Our starting design is a minibinder of three helices, set against a thioesterase domain-containing protein from the lichen family Parmeliaceae.

The target reads: MAESKPTALTLAKDFVEALLAGSHDHGFDYELCKAMTVVSASLDPNPRAATRLTVTLAMCNLSGTLHGGAISTLFDVCTTVALATARREGFWEMAGVTRTLSTTCLLPVFPGEEIEIVGEVVQIGKKLAHILAKMTLVRNGKLLATGVHDKANIDPPAAIFGLTSKL

The binder starts as: MSRKSRREKIEELRELLRSIREKYQAALRDEGVSSKDLFIEKFFEWFKLRRFVRRNGLDFDDIDDLL

Here is the predicted structure of the unmutated complex.
Amino acid sequence: MAESKPTALTLAKDFVEALLAGSHDHGFDYELCKAMTVVSASLDPNPRAATRLTVTLAMCNLSGTLHGGAISTLFDVCTTVALATARREGFWEMAGVTRTLSTTCLLPVFPGEEIEIVGEVVQIGKKLAHILAKMTLVRNGKLLATGVHDKANIDPPAAIFGLTSKL
Amino acid sequence: MSRKSRREKIEELRELLRSIREKYQAALRDEGVSSKDLFIEKFFEWFKLRRFVRRNGLDFDDIDDLL
Repeated sequence: MAESKPTALTLAKDFVEALLAGSHDHGFDYELCKAMTVVSASLDPNPRAATRLTVTLAMCNLSGTLHGGAISTLFDVCTTVALATARREGFWEMAGVTRTLSTTCLLPVFPGEEIEIVGEVVQIGKKLAHILAKMTLVRNGKLLATGVHDKANIDPPAAIFGLTSKL
Repeated sequence: MSRKSRREKIEELRELLRSIREKYQAALRDEGVSSKDLFIEKFFEWFKLRRFVRRNGLDFDDIDDLL
């Protein structure tokens, strides 16, 4: 069977699938991940991914608008999805862990509205990655929130899986 | 006061590493397992290993010593 190189979009979608499989419907972010669709991804000029979802009442605070914690969680996941487009064996394969996550909420978001979250990796080295997030309203492009995610690489040595060295 | 010694924890880690490698290598050789499924397997087993290491007060130097 011939192996083909996955596209950035495939890498992003596979990563979301991995998150869902690992959660076993118990994860903190499971329902948010289940609700999202990756709509685009690319590597040029930077690793970038866009996801969309429709806000539900369950995602909202007592005032009936998208909860700030949900926005932060969406930024956590969606910037990591963007990072995942650049992954390969030996390079951010496991997508790291959060060091810093910052969220600025600019406008309220109501249940039933479709939103788009774009993550863009603006700096990535062996150990650290810096990723920007923007949330916009799909129907008119209005900016709803911005964020920044700094991640630390946690990739395993390949030898754990028996790939590059012998025991 | 029955706490596992560091030696006992390292032996459990050794067995876990062997189990992970055997499972992944078997999946890698299985023509019915897709590239996506291989990634998901690797992802899950890595985080499982990390939980074991953290829960037992070990660190990744302990893993390197066993490889």

The binder's second helix lies across the target's Asp14 to Leu19 stretch and reaches Glu93, Met94 and Ile154. Its first and third helices meet the largely hydrophobic segment from target Pro157 to Leu163. All the structures and outcomes here come from computation, and none is measured.

We begin with Phe39→Trp, in the second helix, and predicted affinity is greatly improved. Phenylalanine rests against target Phe15, Ala18 and Arg87. Tryptophan keeps those neighbours, reaches Asp14 and hydrogen-bonds to the backbone of Glu93, while binder Lys36 and Phe44 gain contacts too. The larger ring and its NH donor probably both help. This variant becomes the current lead.

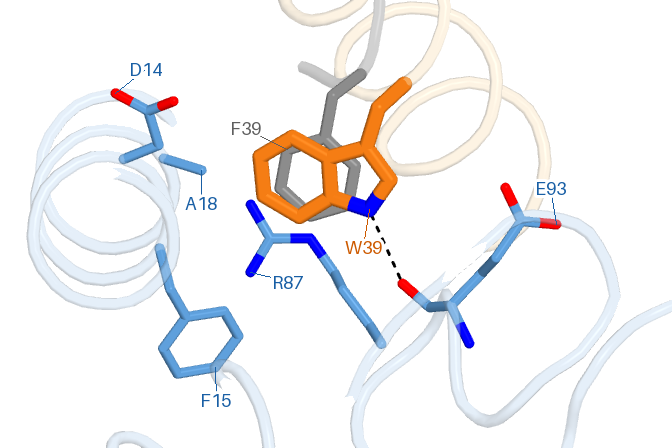
Phe39→Trp, old side chain gray and new orange, with target Asp14, Phe15, Ala18, Arg87 and Glu93 in blue. These views use one predicted model apiece and draw its polar contacts as dashes; the text counts only contacts that most of the models share.

The variant combining Gln25→Glu and Leu67→Ser behaves in the model as a weaker binder. Gln25, in the first helix, loses its hydrogen bonds to the backbone of target Phe161 and Gly162. At the binder's tail, serine gives up leucine's contact with target Ala159 and Ile160. Either loss could be responsible.

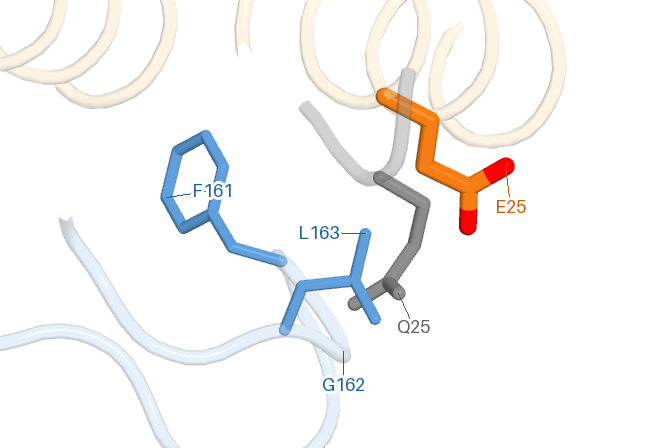
Gln25→Glu beside target Phe161, Gly162 and Leu163.

With Gln25→Glu and Leu49→Tyr, predicted binding deteriorates. The same hydrogen bonds vanish, plausibly because glutamate cannot donate to backbone carbonyls. But tyrosine, in the second helix, also loses leucine's hold on target Ile160, so we cannot separate the effects.

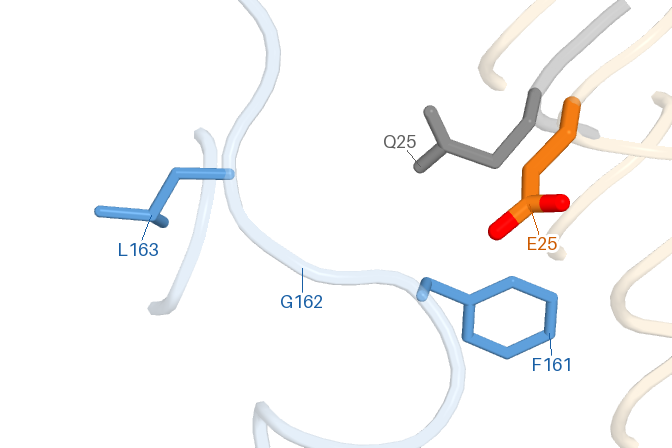
Gln25→Glu, from the variant with Leu49→Tyr, near target Phe161 to Leu163.

For Gln25→Phe alone, predicted affinity is severely compromised. The ring touches target Phe161, Gly162 and Leu163 but makes no hydrogen bonds. Hydrophobic contact seems a poor substitute for an amide facing exposed backbone.

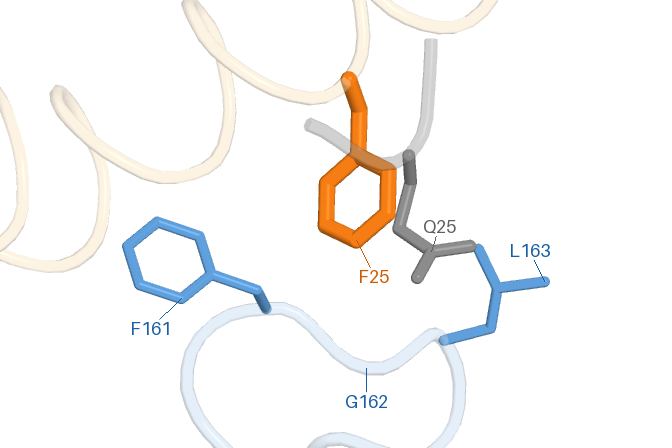
Gln25→Phe against target Phe161, Gly162 and Leu163.

Variant Asp64→Met is modelled as an improved binder. Aspartate, in the third helix, has no lasting contact, whereas methionine settles against target Pro157, and binder Phe60 joins it. A flexible nonpolar chain likely suits the proline ring better than a charge does. We carry this mutation forward.

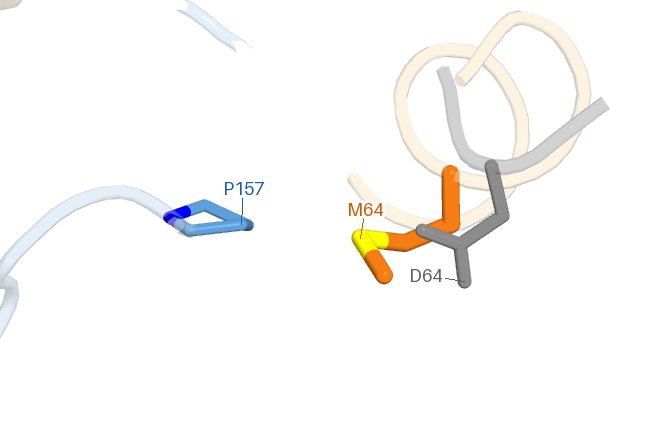
Asp64→Met beside target Pro157.

With Gly57→Arg, predicted binding holds steady. Neither residue engages the target from this binder loop, and the current lead stays.

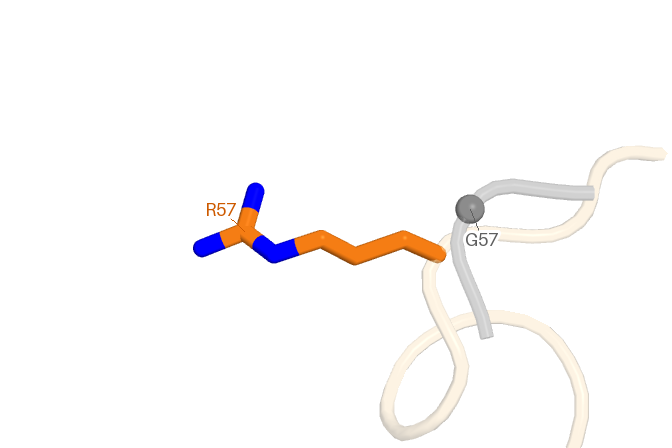
Gly57→Arg, with no target residue near enough to show.

For Ser35→Lys, predicted affinity is essentially unaltered. Serine, early in the second helix, hydrogen-bonds to target Glu3, while lysine simply leans against it. Those bonds appear dispensable, and we keep serine.

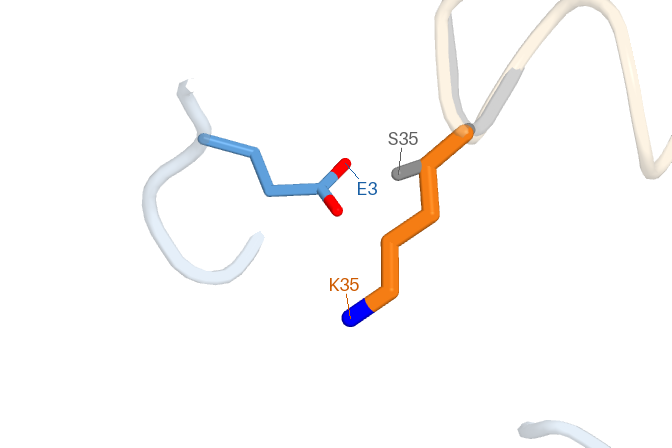
Ser35→Lys next to target Glu3.

Variant Arg21→Lys behaves in the model much like the current lead. In the first helix, arginine touches target Phe161 and Gly162, and lysine only Gly162. The extra contact seems to matter little, and arginine stays in this comparison.

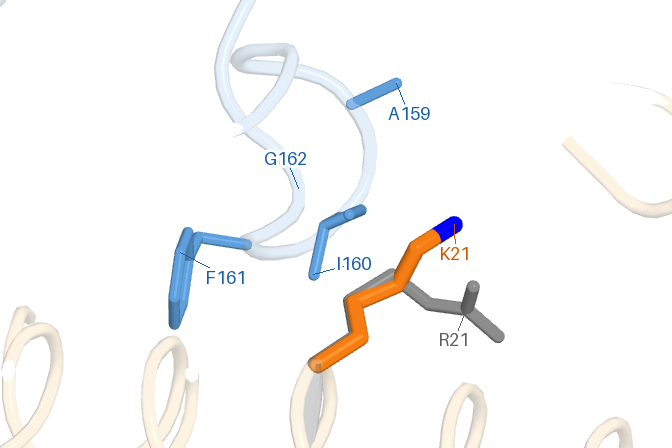
Arg21→Lys alongside target Ala159 to Gly162.

With Phe44→Ile, predicted binding deteriorates. From the second helix, phenylalanine covers target Ala18, Ala21 and Gly22, whose tiny side chains leave a shallow surface. Isoleucine only grazes Ala21 and Gly22, and is probably too short.

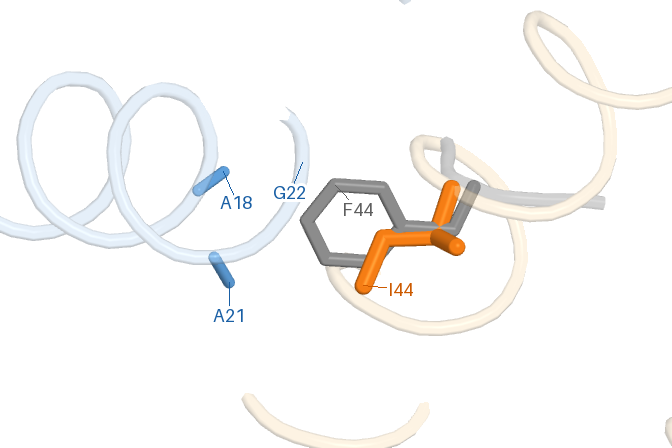
Phe44→Ile over target Ala18, Ala21 and Gly22.

For Trp39→Asp, predicted affinity is severely compromised. The model cannot place the binder with confidence, so we have no new contacts to read. Presumably a small acid cannot replace a large ring between target Phe15 and Ala18, particularly with Asp14 and Glu93 nearby.

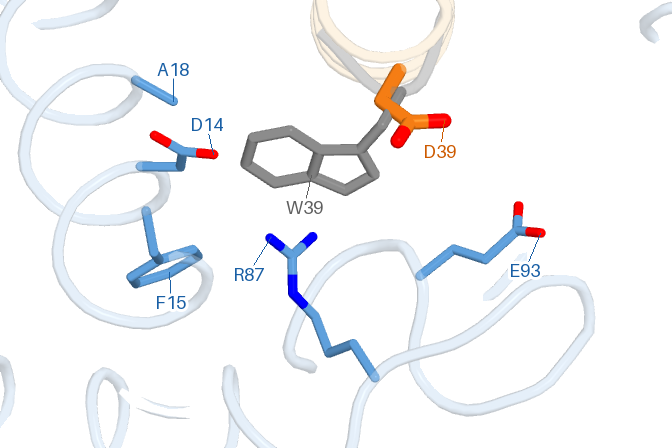
Trp39→Asp with target Asp14, Phe15, Ala18, Arg87 and Glu93.

Variant Trp39→Phe is modelled as a weaker binder. The ring still meets target Phe15, Ala18 and Arg87, but the Asp14 contact and the bond to Glu93 go, as does binder Lys36's salt bridge to Asp14. This supports our earlier reading of tryptophan.

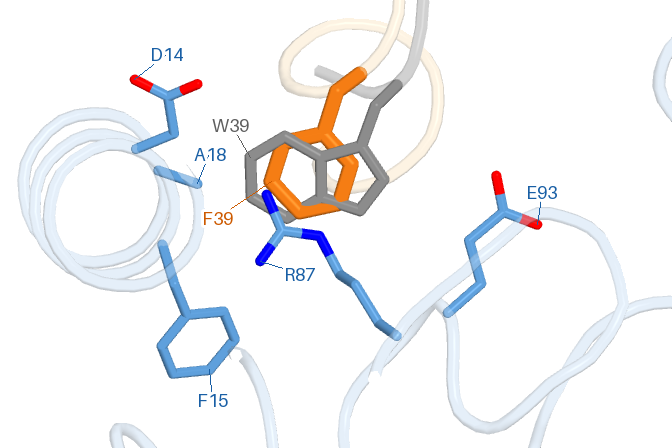
Trp39→Phe among target Asp14, Phe15, Ala18, Arg87 and Glu93.

With Lys36→Asn, predicted binding deteriorates sharply. Lysine, in the second helix, forms salt bridges with target Asp14 and Glu17. Asparagine hydrogen-bonds to the Asp14 backbone but offers no charge, and the pose shifts, costing the first helix contacts with target Ile160, Gly162 and Leu163. The charge pairing may help position the whole binder.

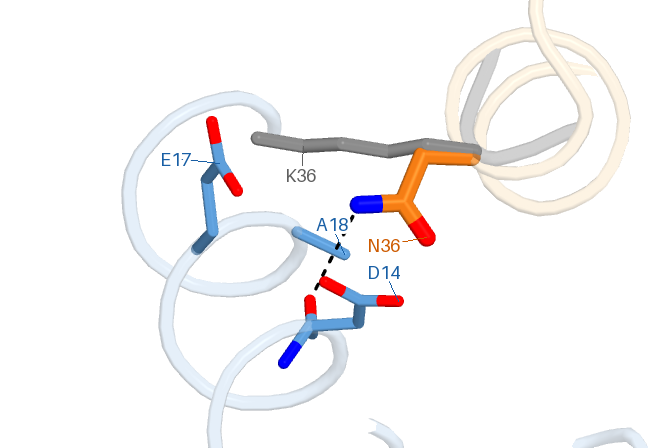
Lys36→Asn near target Asp14, Glu17 and Ala18, with the old binder superimposed on the new pose.

For Phe44→Met, predicted affinity is about unaltered. Methionine covers target Ala18, Ala21 and Gly22 as phenylalanine does, suggesting that reach matters more here than aromaticity. The current lead keeps phenylalanine.

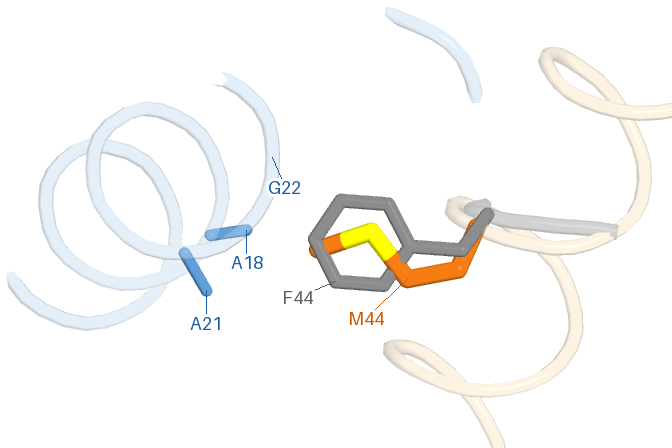
Phe44→Met over target Ala18, Ala21 and Gly22.

The variant pairing Tyr24→Trp with Leu67→Lys behaves in the model as a compromised binder. In the first helix, tryptophan gains a backbone hydrogen bond to target Phe161 and trades Leu163 for Thr164, but binder Gln25 loses its hydrogen bonds. Lysine abandons leucine's contacts with target Pro157, Ala159 and Ile160. Either mutation could contribute.

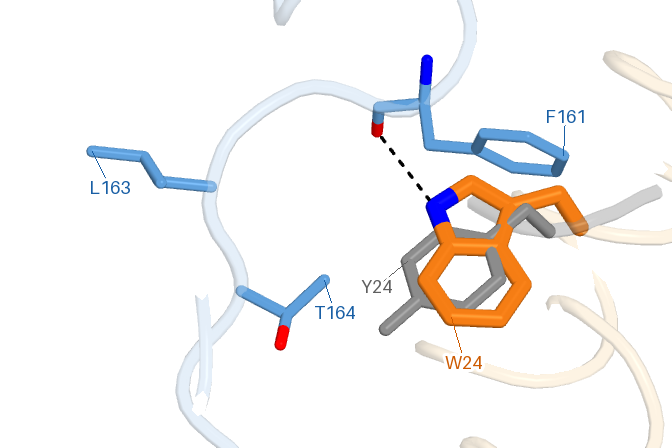
Tyr24→Trp beside target Phe161, Leu163 and Thr164.

With Phe44→Gly and Ile63→Val, predicted binding deteriorates sharply. Glycine leaves target Ala18, Ala21 and Gly22 without its cover and may destabilise the helix. Valine, in the third helix, scarcely reaches target Ile160, which isoleucine contacts. Both remove nonpolar bulk, and their shares are unknown.

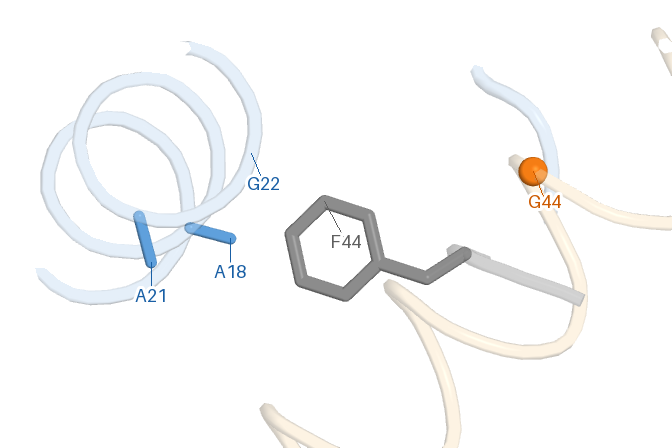
Phe44→Gly facing target Ala18, Ala21 and Gly22.

For Arg18→Ala with Arg21→Lys, both in the binder's first helix, predicted affinity is improved. Position 18 has no stable target contact either way, and Lys21 again keeps only target Gly162, so the contacts do not explain the gain. Since the lysine alone changes little, the alanine or the combination probably matters, perhaps through alanine's preference for helices. Both mutations enter the current lead.

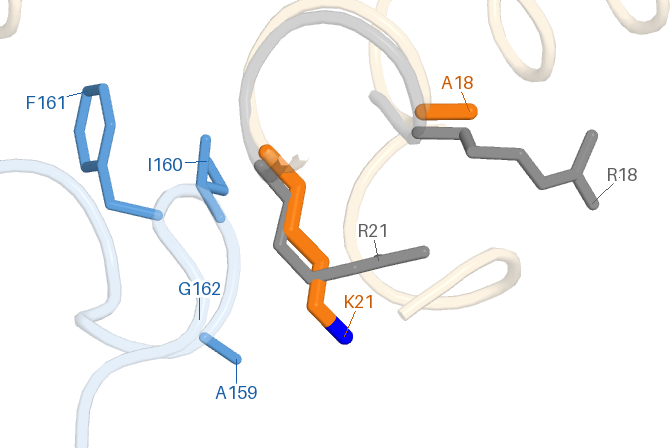
Arg21→Lys and Arg18→Ala, with target Ala159 to Gly162.

Variant Phe47→His is modelled as an equivalent binder. Phenylalanine, in the second helix, touches target Ile154, while histidine only brushes it and Met94. Close contact here seems optional, and the mutation is not kept.

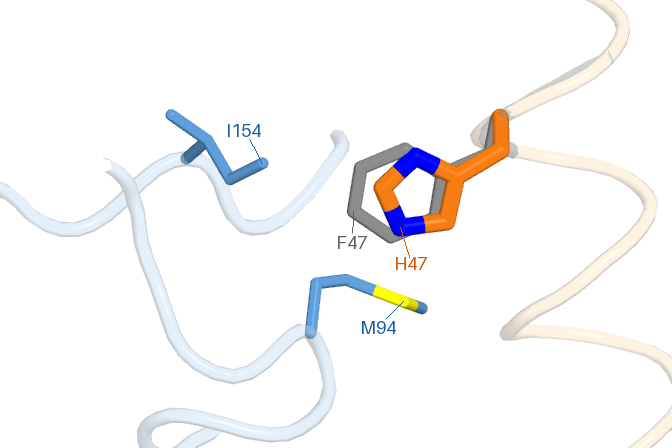
Phe47→His near target Met94 and Ile154.

With Ser35→Asp, predicted binding holds steady. Aspartate loses serine's bonds to target Glu3, so either charge appears tolerated at this position. Serine remains.

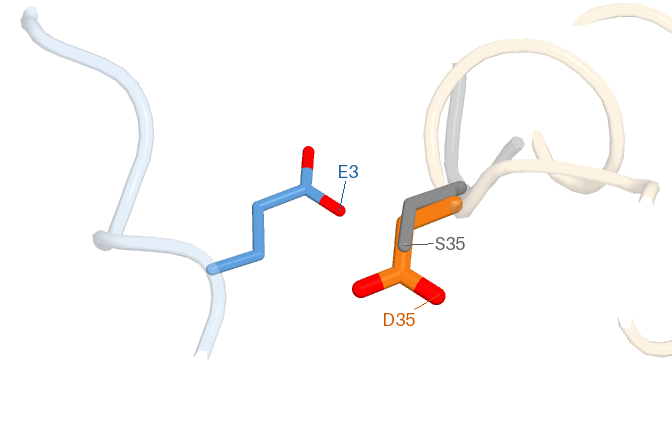
Ser35→Asp near target Glu3.

For Arg50→His, predicted affinity is compromised. Arginine, in the second helix, lies against target Ile154, whereas histidine makes no lasting contact, and binder Ser35 also lets go of target Glu3. Arginine's length probably provides the reach.

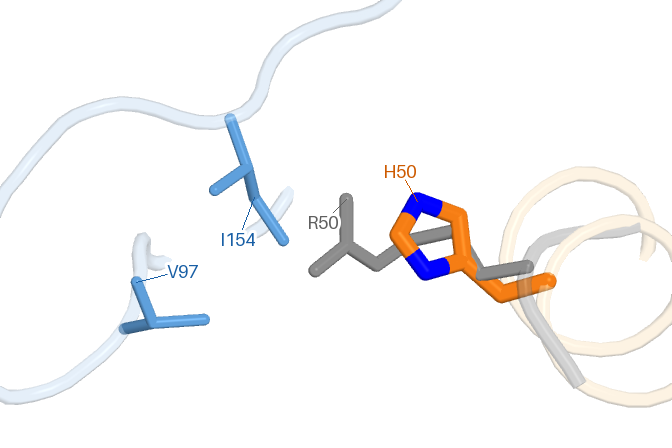
Arg50→His near target Val97 and Ile154.

The best design overall therefore carries Arg18→Ala, Arg21→Lys, Phe39→Trp and Asp64→Met. Its predicted binding is far better than the starting design's, and its interface is modelled with confidence.

Its sequence is: MSRKSRREKIEELRELLASIKEKYQAALRDEGVSSKDLWIEKFFEWFKLRRFVRRNGLDFDDIMDLL

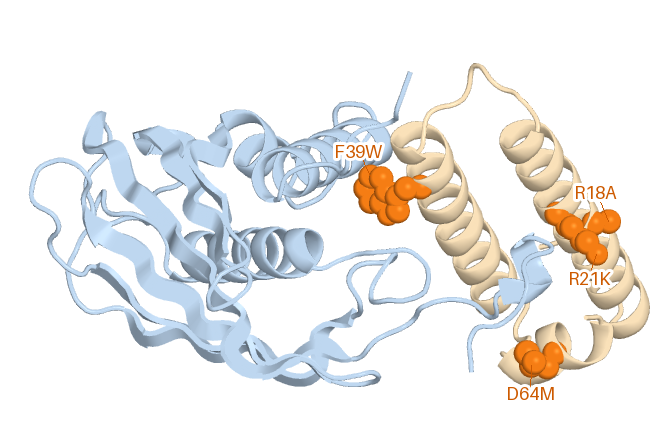
The final complex, target pale blue and binder pale orange, with side chains that differ from the start as orange spheres.

So what does this target want? Along the binder's second helix, the predictions favor tryptophan at 39, offering bulk and a hydrogen bond to the target's Glu93 backbone, and lysine at 36, facing target Asp14 and Glu17. They favor a long hydrophobic side chain at 44, phenylalanine or methionine, and arginine at 50 against target Ile154.

Around target Pro157 to Leu163, they favor glutamine at binder position 25 for backbone hydrogen bonds and methionine at 64 against the proline. Alanine at 18 with lysine at 21 is favored as a pair. Binder Tyr24, Leu49, Ile63 and Leu67 look worth keeping, though each changes only alongside another mutation. Binder Lys42, Phe43 and Trp46 also line the interface but go untested, while positions 35, 47 and 57 tolerate the replacements tried.

The predictions argue against a smaller or acidic residue at binder position 39, removing the charge at 36, shortening 44 or 50, and trading the amide at 25 for a hydrophobic ring.